Nanobody edits against a SiaC family protein

The site on this SiaC family regulatory phosphoprotein domain-containing protein from Eubacteriales poses a problem of mixed chemistry. Its strands and neighboring loops set charged and polar groups beside hydrophobic ones, so a binder must cover the nonpolar surface without burying unpaired charges. Nothing here is assayed: all structures and effects on binding are model predictions.

Target sequence: MFDICIEKTKSSPQVSYDNELNVLNIEGESYPENAFKFYEPLFGWMDEYFKAEGRRLQVDIGLVYLNTSSIKCIMDMIYRLEQESCKGHNIAVNWYYDKRNRNIKECGIELQEDLESEMAFNIIEVQAQE

Starting nanobody (VHH): QVQLVESGGGLVQAGGSLRLSCAASGIPFKFYIMAWYRQDPGKQRALVARITMNGSTNYDDSVKGRFTISRDNAKNTVHLQMNSLKPEDTAVYYCNADLLVFSLNYWGQGTQVTVSS

A model of the two together, with the target as the first chain:
Amino acid sequence: MFDICIEKTKSSPQVSYDNELNVLNIEGESYPENAFKFYEPLFGWMDEYFKAEGRRLQVDIGLVYLNTSSIKCIMDMIYRLEQESCKGHNIAVNWYYDKRNRNIKECGIELQEDLESEMAFNIIEVQAQE
Amino acid sequence: QVQLVESGGGLVQAGGSLRLSCAASGIPFKFYIMAWYRQDPGKQRALVARITMNGSTNYDDSVKGRFTISRDNAKNTVHLQMNSLKPEDTAVYYCNADLLVFSLNYWGQGTQVTVSS
Repeated sequence: MFDICIEKTKSSPQVSYDNELNVLNIEGESYPENAFKFYEPLFGWMDEYFKAEGRRLQVDIGLVYLNTSSIKCIMDMIYRLEQESCKGHNIAVNWYYDKRNRNIKECGIELQEDLESEMAFNIIEVQAQE
Repeated sequence: QVQLVESGGGLVQAGGSLRLSCAASGIPFKFYIMAWYRQDPGKQRALVARITMNGSTNYDDSVKGRFTISRDNAKNTVHLQMNSLKPEDTAVYYCNADLLVFSLNYWGQGTQVTVSS
């Protein structure tokens, strides 16, 4: 159906869709041996998800580390979301970063600056307790 | 720092009403799922009502039709309107803020609601 659930590992994030909220969550660290192979199921899920018209999707990204190949996969994901947004789907991307993680903040800002559309892309600071 | 401060609890006669309020600070409030939980002595906290970022709501069956959760993102507050109160509603009520990303979860100190017969 429209369900995706990839369990978090030390080197790869959790990827899950919440059908009640229409939220795709990507959380953790991303430095898998083959980033293209890791993210391929997500791209397949997105293709299926947007086959119906007028879909709604919130993409919550809580990555605390990305290697270069993962950044490229995330850039491709965002490009694909932009294409779907231009087709009329209601899409927002939320990029979360810990206050102390300047590298992730700057990565999110660069991705936001590279947008070629009016798709919502929010940079959101969080602060972990202790 | 993050704070959730409940108010509006107290003693009320059965059939009466109370309105609980929770003021949040130190979080980007509109992105959090807000909820009210309650705890009877000797039991675990139980969900009463939940409201998402988009305003969608879920209620425990025992309060459906009597309680209403609402949020005001401009004031960073969430409310629980409790009508037709029963003695079984007596509990400590806790405000909860939950962000699925990072599994960030915050609790208030709780406010006592006591419903007398």

Numbering is sequential along each chain rather than by an antibody scheme. Edited residues always belong to the binder, and the partners they contact belong to the target.

Candidate 1. Leu100Arg and Leu104Ile alter CDR3, where Leu100 grazes target Asp18, Leu21, Asn25 and Glu27, and Leu104 rests on Val126. Predicted association is strongly favored over the starting design, and this candidate becomes the current lead. Arg100 forms a salt bridge with Asp18 and lies against Asn25, while Ile104 only skims Gln127 and Ala128. Binder Phe31 gains a backbone hydrogen bond to target Tyr96, although binder Phe102 and Tyr106 lose hydrogen bonds. The new charge pair plausibly helps, but neither edit is tested alone.

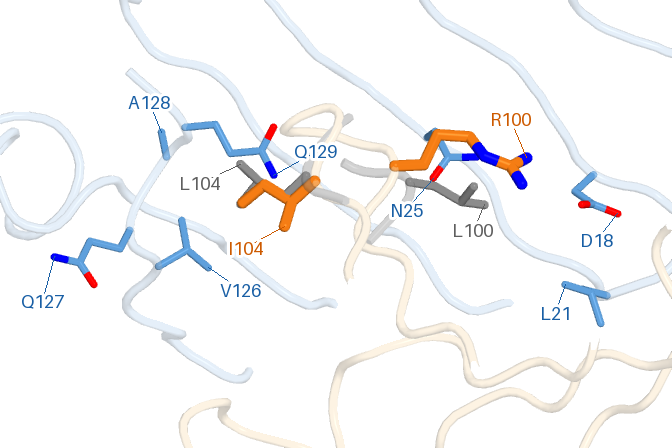
Leu100Arg and Leu104Ile near target Asp18, Asn25 and Val126, with old side chains gray, new ones orange and target residues blue. The close-ups each come from a single predicted structure, whose polar contacts are dashed; the text goes by what most predictions agree on, which may be fewer bonds.

Candidate 2. Pro28Thr, Ser56Leu and Phe102Tyr span all three CDRs. Pro28 rests on target Ile124, Ser56 hydrogen-bonds to Arg56, and Phe102 covers a patch including Gly62, Tyr96 and Val126. After these edits, the binder is predicted to bind far more loosely, and the current lead stands. No reliable complex emerges, so the cause cannot be assigned, though leucine cannot reproduce serine's side-chain hydrogen bonding.

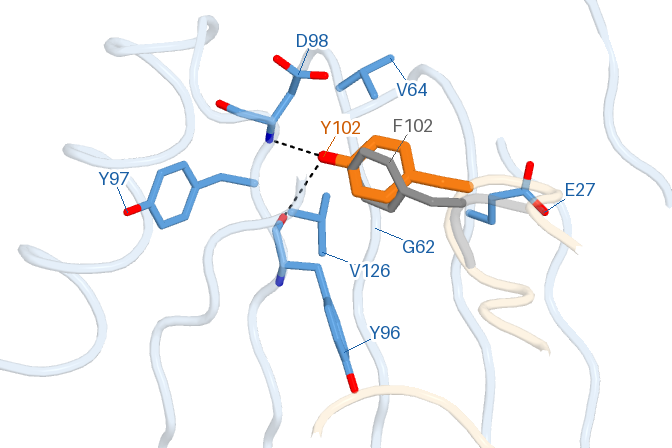
Phe102Tyr beside target Gly62, Tyr96 and Val126.

Candidate 3. Ile33Tyr changes a CDR1 contact with target Leu21, and Phe102Val changes the ring over Tyr96 and Val126. Under these edits, the modelled interface becomes much weaker, and neither is kept. The binder cannot be placed with confidence. Valine may be too small for its patch, or tyrosine too bulky beside Leu21.

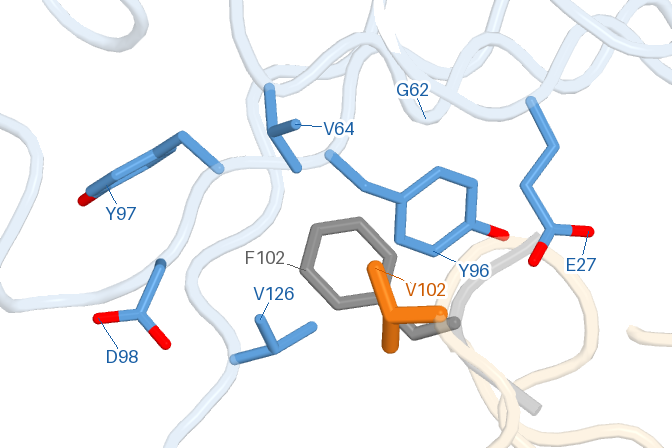
Phe102Val beside target Val64, Tyr96 and Val126.

Candidate 4. Pro28Leu, Ser56Ala and Phe102Tyr revisit the contacts with target Ile124, Arg56 and the Tyr96 patch, respectively. The prediction is a large impairment, and the current lead stays. Leu28 only brushes Glu125, Ala56 lacks the Arg56 hydrogen bond, and Tyr102 retains just Tyr96 and Val126. Binder Phe31 also loses its hold on target Tyr96, suggesting a loosening that spreads beyond the edited positions.

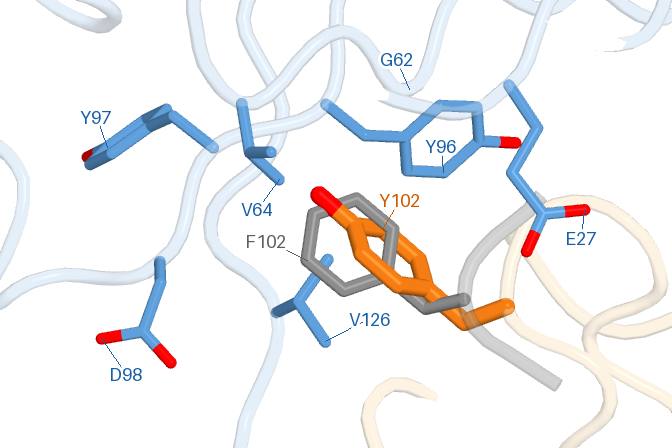
Phe102Tyr with target Tyr96, Tyr97, Asp98 and Val126.

Candidate 5. Thr57Asn changes a CDR2 residue in marginal contact with target Glu20 and Leu21. When it is introduced into the current lead, predicted binding improves, and the edit is carried forward. Asn57 remains just as peripheral, but binder Arg50 recovers the salt bridge to target Glu20 seen in the starting design. The benefit may therefore be indirect, through the positioning of CDR2.

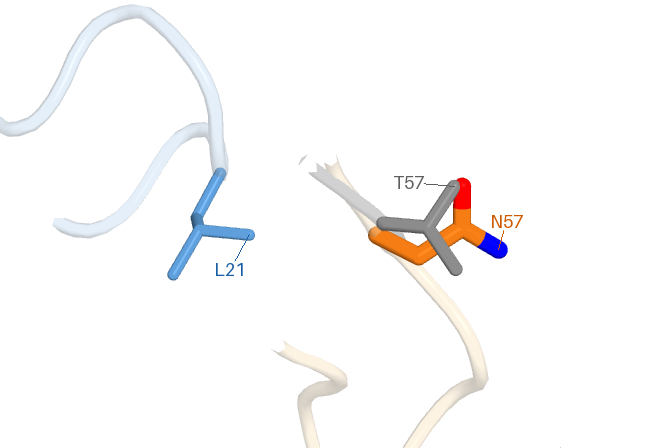
Thr57Asn beside target Leu21.

Candidate 6. Ser103Asp and Tyr106His alter CDR3, where Ser103 grazes target Glu27 and Tyr106 grazes Gln127 and Gln129. For this binder, computed association is strongly disfavored relative to the current lead, and both edits are dropped. Neither new residue holds a steady contact. Repulsion between Asp103 and target Glu27 is possible, but the contacts alone do not explain so large a loss.

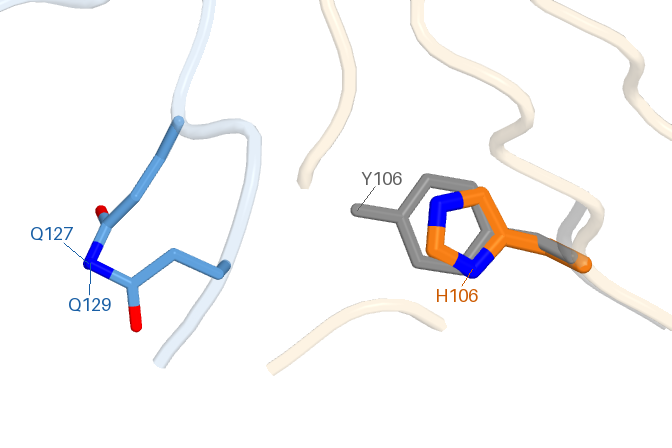
Tyr106His near target Gln127 and Gln129.

Candidate 7. Met53Gln replaces a CDR2 side chain lying against target Gln58. After this single edit, the binder is expected to bind much more loosely, so Met53 stays. The model finds no dependable binding arrangement. Because glutamine is similar in length but polar, the position probably needs methionine's nonpolar surface.

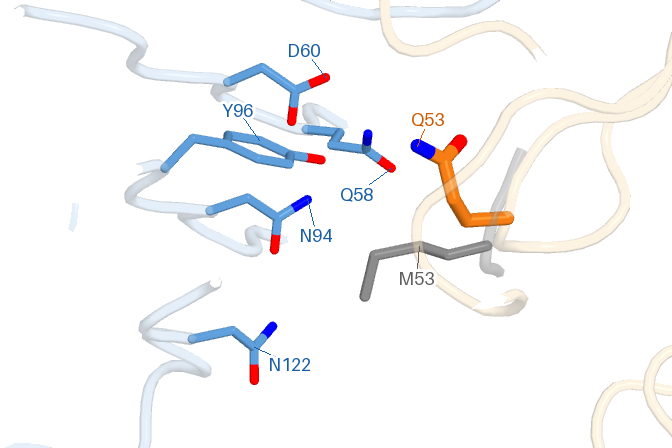
Met53Gln among target Gln58, Asp60 and Asn94.

Candidate 8. Asn54Met, Phe102Tyr and Ile104Leu are combined. Asn54 in CDR2 scarcely reaches target Arg56, Phe102 covers the Tyr96 patch, and Ile104 has no stable partner. Under these edits, the predicted interface becomes stronger, and all three enter the current lead. Met54 lies across Arg56, Leu57, Gln58, Asn90, Ile91 and Ala92. Tyr102 keeps most of the ring packing and hydrogen-bonds to the Asp98 backbone, while Leu104 meets Gln129. Binder Ser56 adds hydrogen bonds to target Asn22 and the Leu21 backbone. Broader packing and new polar contacts may both contribute.

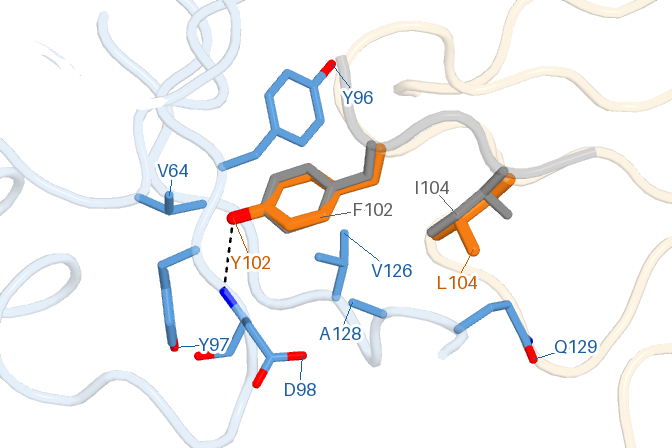
Phe102Tyr and Ile104Leu with target Tyr96, Asp98 and Gln129.

Candidate 9. Met54Asn, Asn57Val and Tyr102Glu alter, respectively, the packing around target Gln58 and Ala92, a light contact with Glu20 and Leu21, and the ring on Tyr96. A large impairment is predicted, and none is retained. No trustworthy complex results. Plausibly, asparagine gives up methionine's coverage while glutamate brings a negative charge to a largely nonpolar patch near target Asp98.

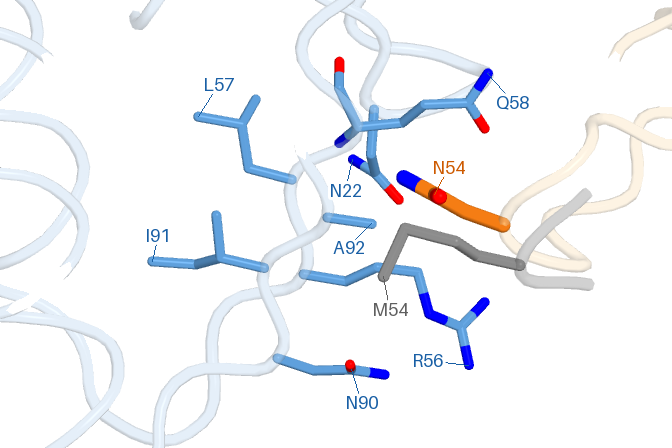
Met54Asn, superimposed on the current lead's pose, near target Arg56, Gln58 and Ala92.

Candidate 10. Arg100Tyr replaces the CDR3 salt-bridge partner of target Asp18. When it is introduced, predicted binding declines sharply, so Arg100 stays. The binder's placement becomes uncertain. This isolated edit suggests that the acidic neighborhood suits a long cationic side chain much better than a neutral, rigid ring.

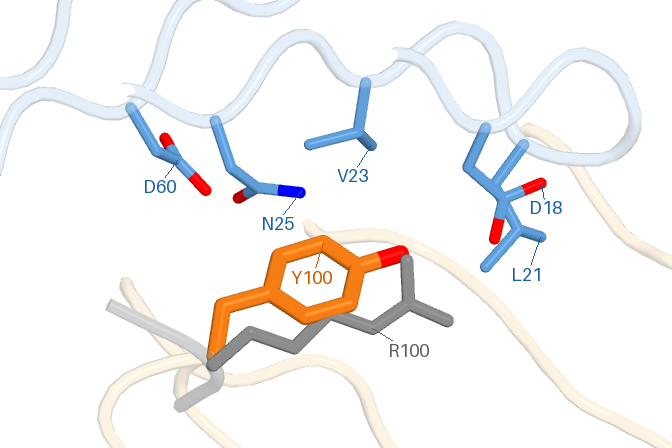
Arg100Tyr, superimposed on the current lead's pose, near target Asp18, Asn25 and Asp60.

Candidate 11. Arg50Met, Met54Tyr and Ser56Glu all alter CDR2. Arg50 pairs with target Glu20, Met54 spans the Gln58 and Ala92 patch, and Ser56 hydrogen-bonds to Leu21, Asn22 and Arg56. Modelled association is disfavored relative to the current lead, which is retained. Met50 touches Leu21 without the salt bridge, Tyr54 packs less widely but hydrogen-bonds to Arg56 and Ala92, and Glu56 forms a salt bridge with Arg56. The new polar contacts apparently do not repay what is lost.

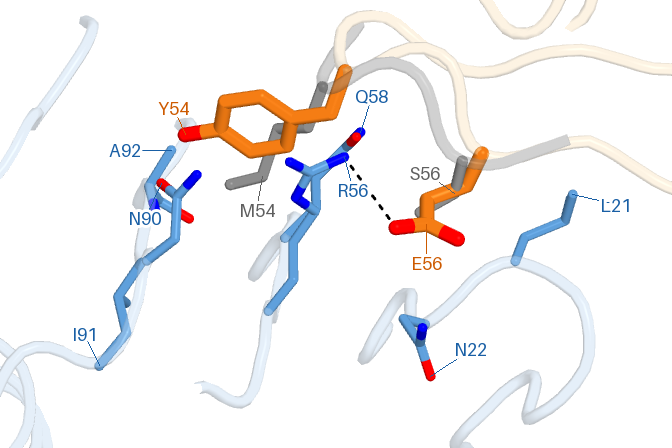
Met54Tyr and Ser56Glu with target Leu21, Arg56 and Ala92.

Candidate 12. Pro28Gln, Gly55Val and Ser56Ala change the proline on target Ile124, a CDR2 glycine grazing Arg56, and the serine bonded to Leu21, Asn22 and Arg56. After these edits, the binder is predicted to bind more loosely, and they are set aside. Gln28 hydrogen-bonds to the Glu125 backbone, Val55 stays marginal, and Ala56 offers only packing. Binder Phe31 and Asn58 also lose hydrogen bonds, so a thinner polar network may be responsible.

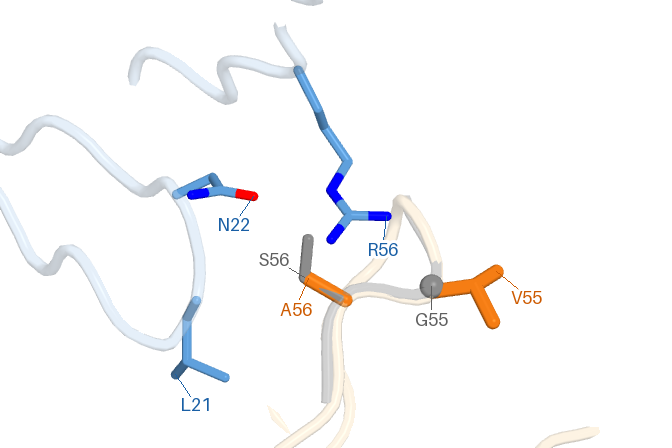
Ser56Ala and Gly55Val near target Leu21, Asn22 and Arg56.

Candidate 13. Gly55Thr adds a side chain where glycine skims target Arg56. Under this edit, the computed interface becomes neither clearly stronger nor weaker, and the current lead keeps glycine. Thr55 makes the same faint contact, suggesting room for a small side chain but little for it to do.

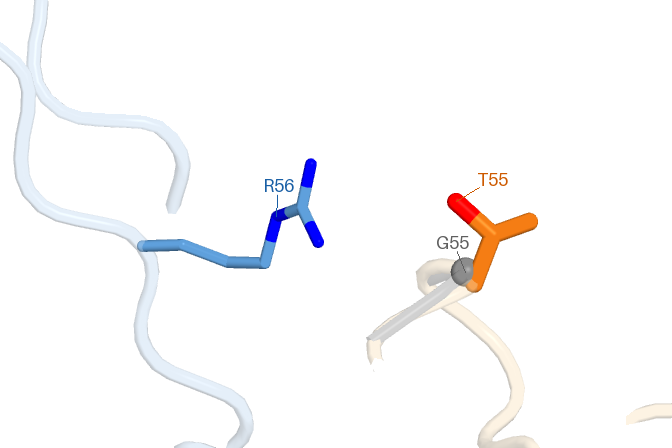
Gly55Thr beside target Arg56.

Candidate 14. Phe31Tyr, Arg50Ser and Tyr102Thr come together. Phe31 in CDR1 sits against target Asn94, Tyr96, Asn122 and Ile124, Arg50 pairs with Glu20, and Tyr102 covers Tyr96 and Val126. The predicted result is a large impairment, leaving the current lead unchanged. No convincing complex is obtained. Serine cannot form the salt bridge and threonine lacks a ring, so either could contribute, while the effect of Tyr31 is unresolved.

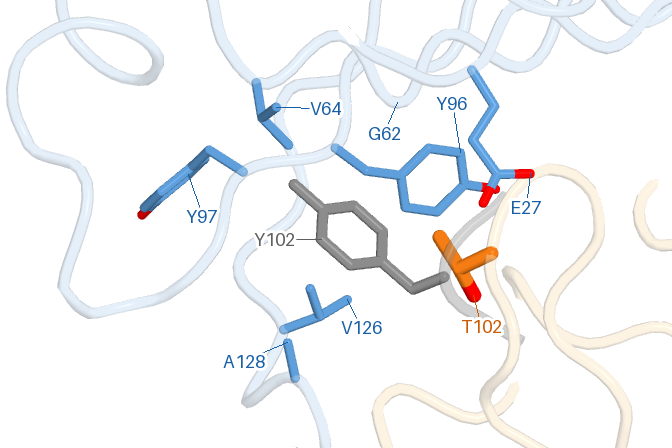
Tyr102Thr, superimposed on the current lead's pose, near target Val64, Tyr96 and Val126.

Candidate 15. Phe31Trp changes the ring on target Tyr96 and Ile124, while Arg50Lys and Arg100Lys change the partners of Glu20 and Asp18. When these are introduced, modelled binding declines steeply, and none is kept. Trp31 preserves phenylalanine's contacts, but Lys50 and Lys100 merely rest on Leu21 and Asn25, without salt bridges. Binder Pro28 also leaves target Ile124. Arginine's reach and broad guanidinium group may matter beyond charge alone, although tryptophan's bulk could share the blame.

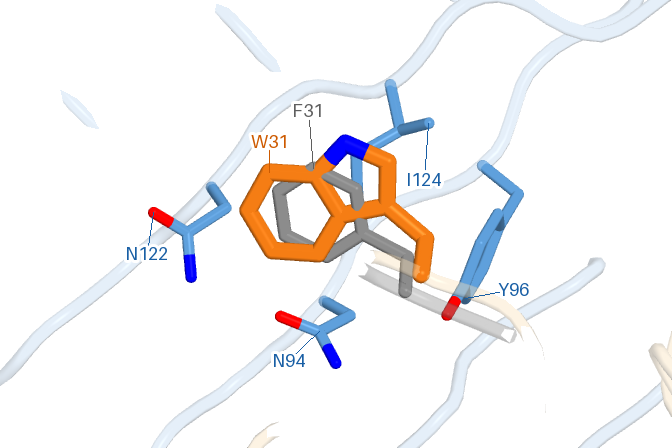
Phe31Trp among target Asn94, Tyr96, Asn122 and Ile124.

Candidate 16. Phe31Lys and Met54Asn replace the residues covering target Tyr96 and Ile124 and the patch around Gln58 and Ala92. For this binder, predicted association is strongly disfavored relative to the current lead, and neither edit is adopted. The model cannot settle on a binding geometry. Earlier leads accommodate Asn54, which casts suspicion on the charged Lys31, but lost packing at both sites may contribute.

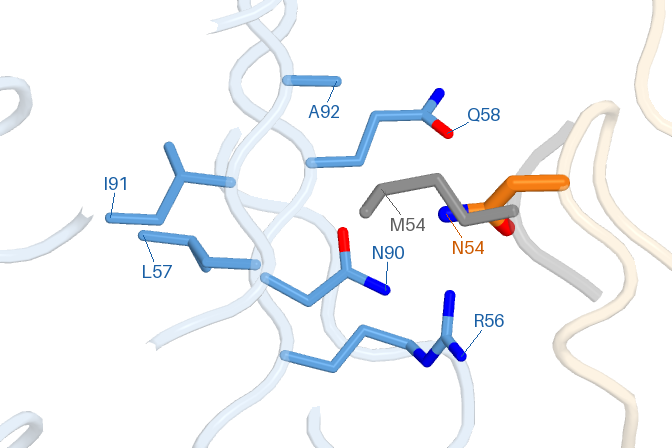
Met54Asn beside target Arg56, Gln58 and Ala92.

The best design overall is candidate 8, predicted to bind far better than the start through a confidently modelled interface. It carries Asn54Met, Thr57Asn, Leu100Arg and Phe102Tyr, with position 104 back at its original leucine.

Final sequence: QVQLVESGGGLVQAGGSLRLSCAASGIPFKFYIMAWYRQDPGKQRALVARITMMGSNNYDDSVKGRFTISRDNAKNTVHLQMNSLKPEDTAVYYCNADLRVYSLNYWGQGTQVTVSS

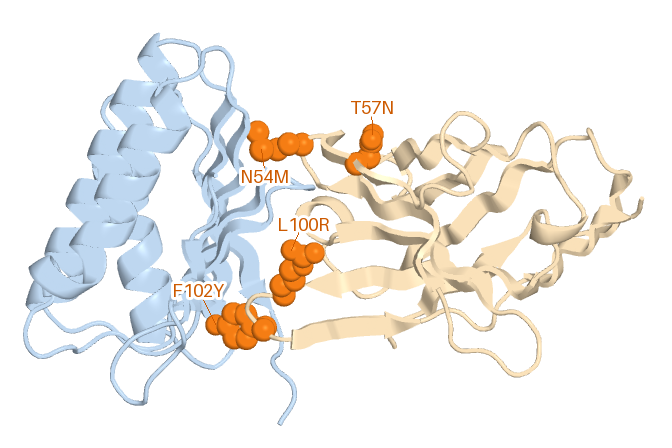
The whole final complex, with the target pale blue, the binder pale orange and side chains that differ from the start as orange spheres.

The predictions favor arginines at binder positions 50 and 100, facing target Glu20 and Asp18, and aromatic rings at 31 and 102 around target Tyr96. Tyr102 adds a hydrogen bond to the target backbone, but it appears in both favored and disfavored combinations, so its own advantage over phenylalanine is uncertain. In CDR2, they favor methionines at 53 and 54 for flexible nonpolar packing across the target's strands, serine at 56 for hydrogen bonding, and asparagine at 57, probably as indirect support. Position 55 tolerates threonine without gain.

Single edits argue against glutamine at binder position 53 and tyrosine at 100. Combined edits argue, less directly, against exchanging the arginines for lysine, placing small or charged residues at the aromatic positions, replacing Pro28 or Ser56, and adding an acid beside target Glu27.